# Designing a minibinder for a DUF1857 family protein

The target is a DUF1857 family protein from Pseudomonadota.

Target sequence: MALKEVFQHSIALSDIDPELTGVTRKQVWDALKTAYLNRHEYLDFFLDSKPLKSETVGEKEKIDLEIKLSGQNGGQTIVEHHELDPEKSITTTIDATAAGAESQLRIVLEEASEGYALSFTYSQNLDETQPEPSPEEKEYRQFLYRAWAWKDGEVCKAIAAQLDKDTSVASVQ

Starting binder sequence: DEYFVEVVKRNGRFTYRVIRVDKDGNETVIFQKDNLTYDEVEERLFEVFGAPVVSYIDPDSDDDETYVFVVFKEDN

In silico complex, binder last:
Amino acid sequence: MALKEVFQHSIALSDIDPELTGVTRKQVWDALKTAYLNRHEYLDFFLDSKPLKSETVGEKEKIDLEIKLSGQNGGQTIVEHHELDPEKSITTTIDATAAGAESQLRIVLEEASEGYALSFTYSQNLDETQPEPSPEEKEYRQFLYRAWAWKDGEVCKAIAAQLDKDTSVASVQ
Amino acid sequence: DEYFVEVVKRNGRFTYRVIRVDKDGNETVIFQKDNLTYDEVEERLFEVFGAPVVSYIDPDSDDDETYVFVVFKEDN
């Protein structure tokens, strides 16, 4: 597969919630897995997500999700192929379809100076022999990257909310 | 600033615009493509949302229509 990285950014969880302290890598991972695999709970375009298949290969978990999207007459579905490396990364691939070329998102859980950060790496199967895009298409691509970064910010807010809930429950007990 | 996508259907053809609205309410068209097919609009929307929102657009309707999709809001 000849995927090429097109956009990368990182979000420190301390930038989302500076009061979020004392969390472990496992706690962050569990919250990440929950928030990311259940995006339909907080991203308006996702109506539902349904596990189709789950298997373990070595230490890695492979999950196929059927994502139901908003739309007239019951909407449409896509399938995301997730490979989870526990406490390390999630790699999501969407196969090439009539709507678009194969794409990938890799989320890596990293240590930061204060707690944890998530790096988001977007890759697309691009033909490097194509002509240089117009200035307008370059500007459109920058808009696209901002949209992806915003969506990733929403995932991180969901992670922080899950962590706050989990640590509050643990503290009470 | 707020960013949204505007899709205008006219005579079976589509115009796709990305519009930025600044804090004063001024709109700037930062990207526009005219005379797109339904499939071309679907491709653009899929890339933005990671999802095919085009099923909300009725390709069989004869009516001229405008669809607006709020994409995100960005702090200055």
């Amino acid at each position: 597969m000849a995927l090429k990285e097109v956009f990368q950014h990182s979000i420190a969880l301390s930038d989302i919630d500076p009061e979020l302290t004392g969390v472990t890598r496992k706690q962050v991972w569990d919250a990440l897995k929950t928030a990311y695999l259940n995006r339909h709970e907080y991203l308006d375009f996702f109506l539902d997500s349904k596990p189709l298949k789950s298997e373990t290969v070595g230490e890695k978990e492979k999950i196929d999700l059927e994502i139901k999207l908003s739309g007239q007459n019951g909407g449409q579905t896509i399938v995301e192929h997730h490979e989870l490396d526990p406490e390390k990364s999630i790699t999501t691939t969407i196969d090439a379809t009539a709507a678009g070329a194969e794409s990938q998102l890799r989320i890596v859980l990293e240590e930061a100076s204060e707690g944890y950060a998530l790096s988001f790496t977007y890759s697309q199967n691009l033909d490097e022999t194509q002509p240089e895009p117009s200035p307008e298409e370059k500007e459109y691509r920058q808009f696209l990257y901002r949209a992806w970064a915003w969506k990733d910010g929403e995932v991180c807010k969901a992670i922080a909310a899950q962590l706050d809930k989990d640590t509050s429950v643990a503290s009470v007990q | 600033d707020e960013y949204f996508v505007e899709v205008v259907k006219r005579n079976g053809r589509f115009t796709y615009r990305v519009i930025r609205v600044d804090k004063d309410g001024n709109e700037t068209v930062i990207f526009q493509k005219d005379n797109l097919t339904y499939d071309e609009v679907e491709e653009r929307l899929f890339e933005v949302f990671g999802a095919p929102v085009v099923s909300y657009i009725d390709p069989d309707s004869d009516d001229d229509e405008t669809y607006v999709f709020v994409v995100f809001k960005e702090d200055n």

Nothing here is measured experimentally: all structures and binding effects are computational predictions.

## Trial 1

Problem: What happens when the binder has tyrosine in place of Glu47 and isoleucine in place of Val71?

Solution: Predicted affinity decreases. On the binder's helix, Glu47 forms a salt bridge with target Arg141 and rests against Leu144. Tyrosine loses both, keeping only a backbone hydrogen bond to target Trp148, and the binder shifts. Ile71, like valine, meets target Phe143.

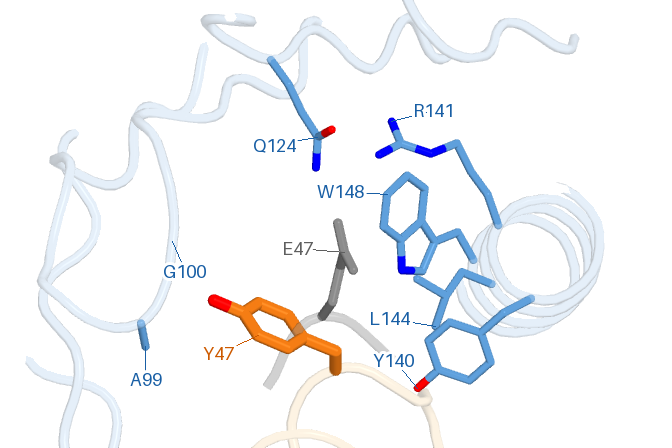
Tyrosine in place of Glu47 near target Arg141, Leu144 and Trp148, with the old side chain gray, the new one orange and target residues blue. Dashes in these pictures mark polar contacts in a single prediction; a bond that most other predictions lack is treated as absent in the text.

## Trial 2

Problem: How does the starting binder fare with isoleucine in place of Val5 and glycine in place of Asn11?

Solution: It ranks higher, and both mutations are kept. On the first strand, Val5 only grazes target Phe143, whereas the larger isoleucine packs against the ring. This hydrophobic contact is the likelier cause, since loop position 11 has no steady partner either way.

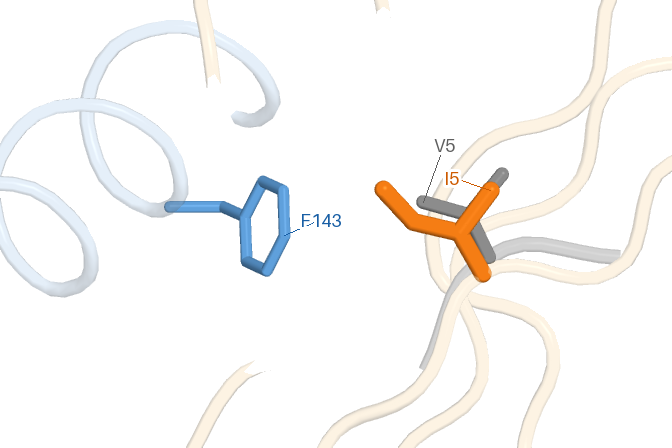
Isoleucine in place of Val5 beside target Phe143.

## Trial 3

Problem: What about arginine in place of Phe31 and glutamate in place of Ala51?

Solution: The calculation disfavors the pair. Arg31 forms a salt bridge with target Glu137, and Glu51 another with target Arg39. However, the third strand loses Phe31's packing on target Glu136 and Glu137, the binder shifts, and its Lys33 no longer pairs with Glu137. The new bridges apparently cannot compensate.

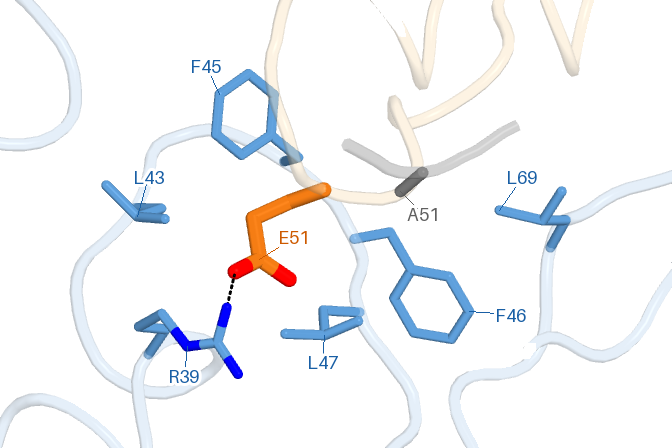
Glutamate in place of Ala51 near target Arg39, Leu43, Phe45 and Phe46.

## Trial 4

Problem: How does the design respond to glutamate in place of Asp39 and asparagine in place of Glu43?

Solution: Predicted affinity increases, making this the best design so far. Both helix positions now hydrogen-bond to target Gln76, Glu39 through a backbone bond, while Asn43 retains packing on target Ala99. These polar contacts may outweigh the loss of binder Glu47's salt bridge.

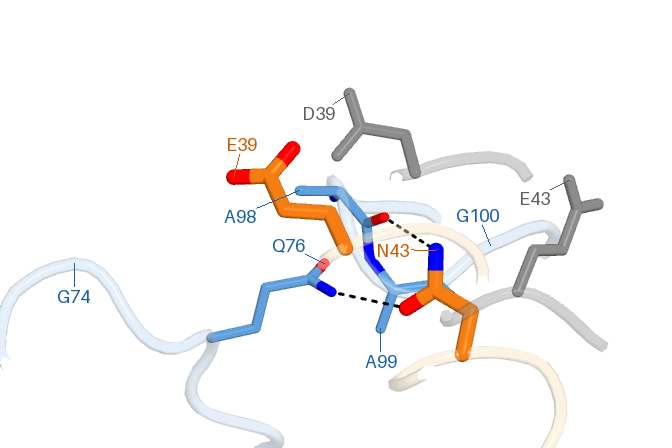
Asparagine in place of Glu43 and glutamate in place of Asp39 near target Gln76 and Ala99.

## Trial 5

Problem: What follows from arginine in place of Gln32 and glutamine in place of Tyr38?

Solution: The variant is inferior by the score. Gln32 makes a backbone hydrogen bond to target Glu136, and Tyr38, on the helix, packs against and hydrogen-bonds to target Ser70. Neither replacement finds a steady partner, which plausibly explains the decline.

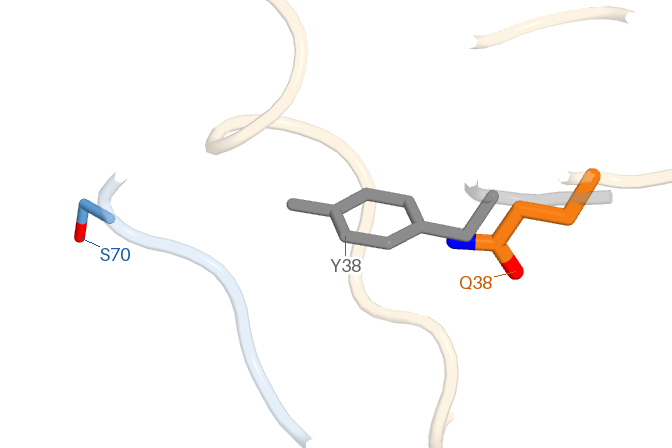
Glutamine in place of Tyr38 near target Ser70.

## Trial 6

Problem: What do glycine in place of Val53 and phenylalanine in place of Val71 do?

Solution: Predicted affinity decreases sharply. Loop residue Val53 lies against target Phe45, a contact that glycine, lacking a side chain, gives up. Phe71, on the fourth strand, still meets target Phe143. Lost packing, a looser loop or the bulkier ring could each contribute.

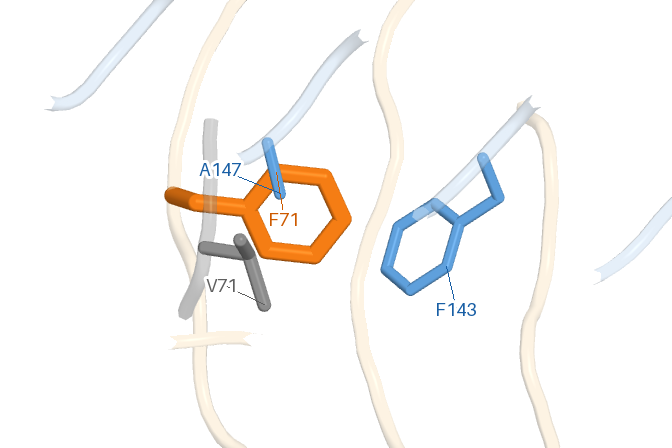
Phenylalanine in place of Val71 near target Phe143 and Ala147.

## Trial 7

Problem: Does the binder tolerate leucine in place of both Val18 and Asp58?

Solution: This design ranks far lower. On the second strand, Leu18 keeps valine's partners, target Tyr140 and Phe143, while loop position 58 remains without one. Yet the binder shifts and its Ile5 leaves Phe143, suggesting that leucine crowds a snug site.

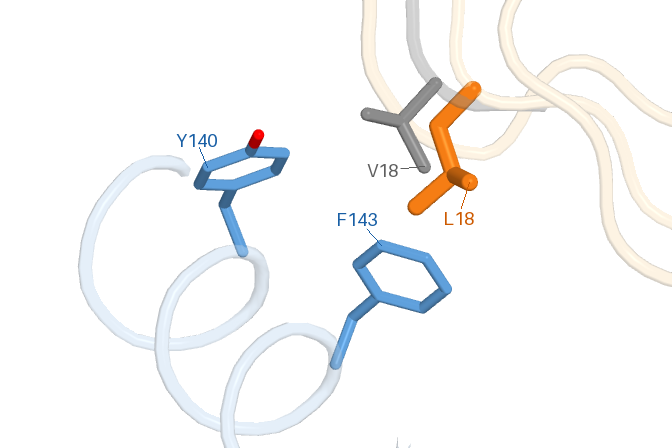
Leucine in place of Val18 beside target Tyr140 and Phe143.

## Trial 8

Problem: What comes of lysine in place of Glu47 and glutamate in place of Asp58?

Solution: The change is computed to be strongly unfavorable. Lys47 loses glutamate's hydrogen bond to target Gln124 and its packing on Leu144. It also brings positive charge near target Arg141, which may repel it. Glu58 merely brushes target Gln72.

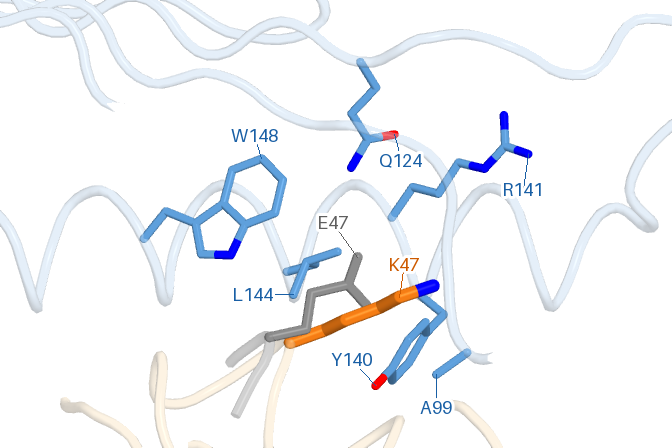
Lysine in place of Glu47 near target Gln124, Arg141 and Leu144.

## Trial 9

Problem: What is the effect of leucine in place of Ile30 and proline in place of Val70?

Solution: The calculation favors this pair, and both strand mutations carry forward. Their own contacts do not explain why: Leu30 loses isoleucine's packing on target Glu139, and Pro70 scarcely reaches target Phe45. The benefit may be indirect, as binder Glu47 regains its bridge to target Arg141, while Pro52 and Tyr56 settle against target Gln76 and Leu69, respectively.

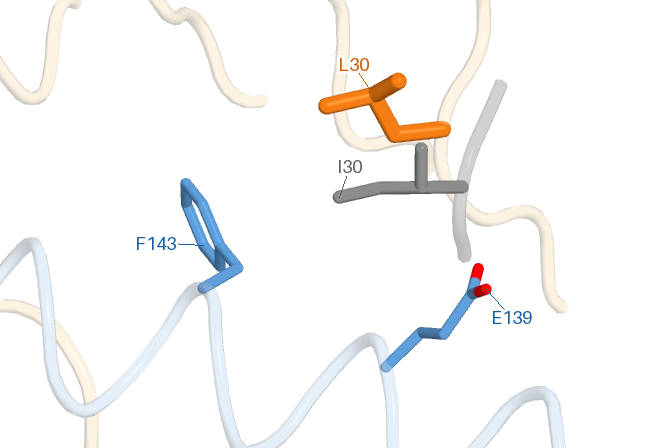
Leucine in place of Ile30 near target Glu139 and Phe143.

## Trial 10

Problem: How do alanine in place of Val48 and arginine in place of Pro52 compare with the best design so far?

Solution: The result ranks lower. Helix residue Val48 packs against target Leu144, which the smaller alanine hardly reaches. In the loop, Arg52 keeps proline's contact with target Gln76. Reduced hydrophobic packing or the loss of proline's rigidity may be responsible.

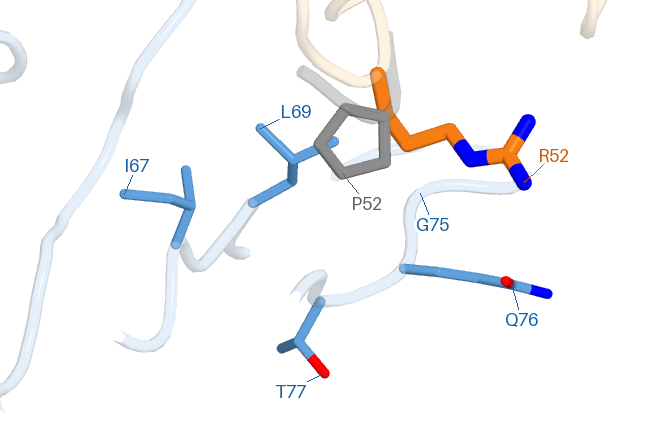
Arginine in place of Pro52 near target Leu69 and Gln76.

## Trial 11

Problem: What if the binder has histidine in place of both Lys33 and Phe49?

Solution: Predicted affinity decreases steeply. Histidine, shorter than lysine and mostly neutral, loses Lys33's salt bridge to target Glu137. His49 still lies against target Phe45, but its polar ring is probably a poorer match for that hydrophobic surface.

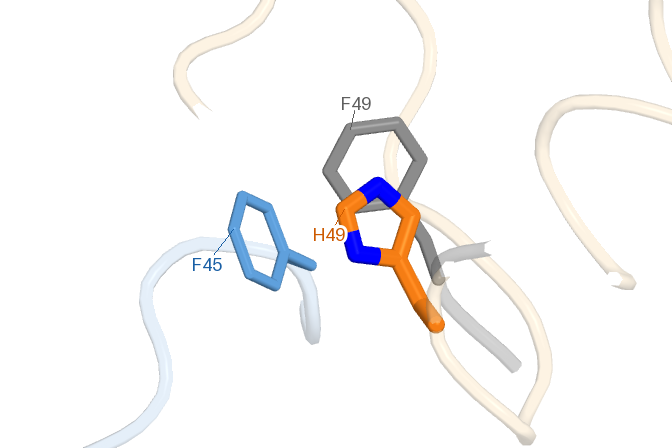
Histidine in place of Phe49 beside target Phe45.

## Trial 12

Problem: What happens with asparagine back in place of Gly11 and tyrosine in place of Arg44?

Solution: The combination is computed to be unfavorable. Position 11 still has no steady target contact. On the helix, neutral Tyr44 gives up arginine's salt bridge to target Glu137 and only skims Tyr140, so lost charge pairing is the likelier cause.

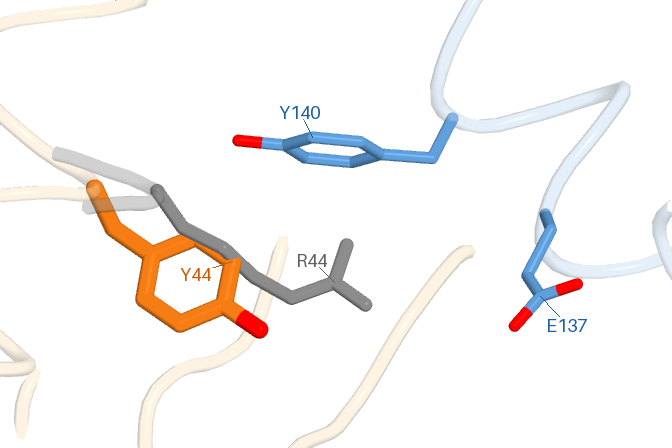
Tyrosine in place of Arg44 near target Glu137 and Tyr140.

## Trial 13

Problem: Do phenylalanine in place of Tyr16 and aspartate in place of Glu47 make a difference?

Solution: Yes, the design is inferior by the score. Without a hydroxyl, Phe16 packs against target Tyr140 but no longer hydrogen-bonds to it. Asp47 keeps the negative charge yet loses target Gln124 and Arg141, presumably because it is one carbon shorter.

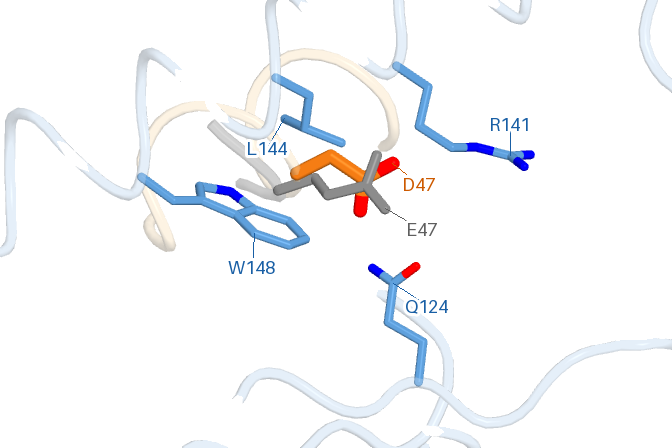
Aspartate in place of Glu47 near target Gln124, Arg141 and Leu144.

## Trial 14

Problem: What about glutamine in place of Glu47 and arginine in place of Phe49?

Solution: These mutations are disfavored by the calculation. Gln47 has glutamate's length without its charge, and it too loses target Gln124 and Arg141, suggesting that both properties matter. Arg49 gives up nearly all of phenylalanine's packing against target Phe45.

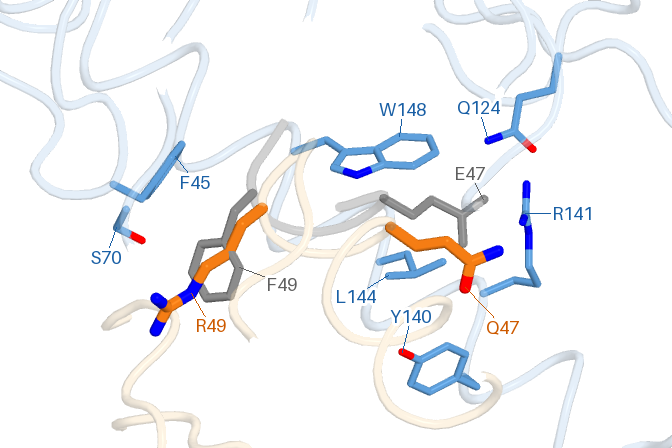
Glutamine in place of Glu47 and arginine in place of Phe49 near target Phe45, Gln124 and Arg141.

## Trial 15

Problem: How does the binder fare with isoleucine back in place of Leu30 and proline in place of Gly50?

Solution: It ranks far lower. Ile30 has no steady partner. Pro50 adds packing on target Phe45 and Phe46, but the binder shifts, separating its own Phe46 from target Ile94 and Glu47 from target Gln124. The loop after the helix may need a backbone shape that proline cannot adopt.

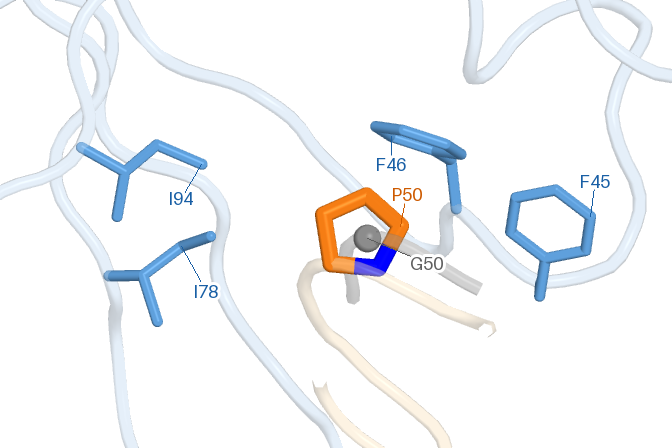
Proline in place of Gly50 near target Phe45, Phe46, Ile78 and Ile94.

## Trial 16

Problem: What results from leucine in place of Phe49 and histidine in place of Phe69?

Solution: Predicted affinity decreases greatly. Both binder phenylalanines press against target Phe45, one from the helix and one from the fourth strand. Leu49 makes only glancing contact and His69 no steady contact, so dismantling this aromatic cluster probably explains the drop.

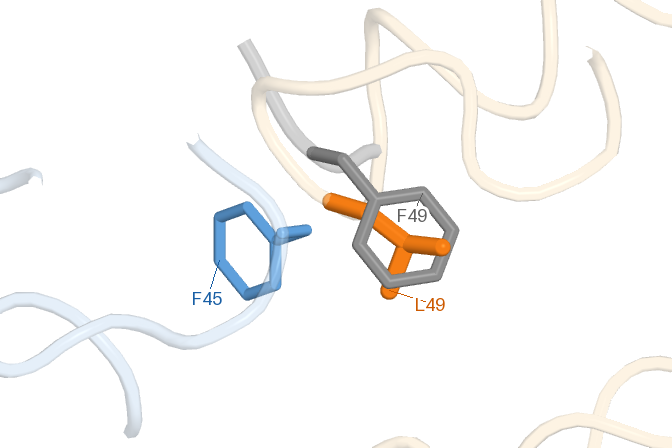
Leucine in place of Phe49 near target Phe45.

## The best design

The design from trial 9 is the overall best, ranking far higher than the start, with a confidently predicted interface. It carries Ile5, Gly11, Leu30, Glu39, Asn43 and Pro70.

Final binder sequence: DEYFIEVVKRGGRFTYRVIRVDKDGNETVLFQKDNLTYEEVENRLFEVFGAPVVSYIDPDSDDDETYVFPVFKEDN

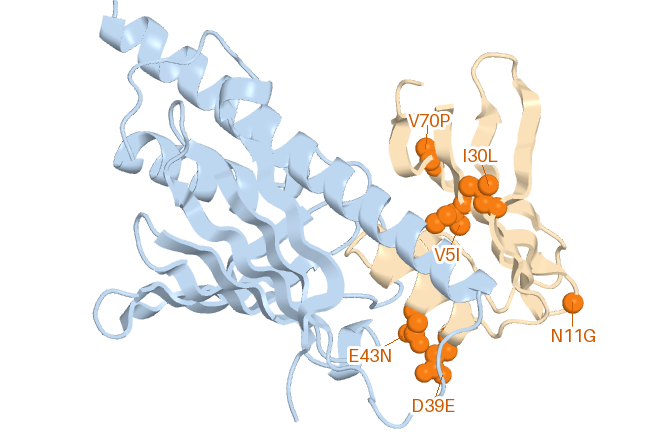
The final complex, with the target pale blue, the binder pale orange and side chains that differ from the start as orange spheres.

## What this target wants

Because the mutations come in pairs, preferences at single positions are inferences.

The predictions favor covering two hydrophobic patches. Target Tyr140, Phe143 and Leu144 take branched side chains at binder positions 5, 18, 48 and 71, alongside the aromatic Tyr3, Tyr16, Phe31 and Phe72. Target Phe45 takes the binder's Phe49, Val53, Tyr56 and Phe69.

Around these patches, they favor positive Lys33 and Arg44 facing target Glu137, Tyr16's hydroxyl for target Tyr140, and polar helix residues near target Gln76. Binder position 47 appears to need glutamate's length and charge to engage target Gln124 and Arg141.

The predictions argue against removing those charges, shrinking binder Val48 or Val53, enlarging Val18 or Val71, replacing Phe49 with a polar or nonaromatic residue, or putting proline in place of Gly50.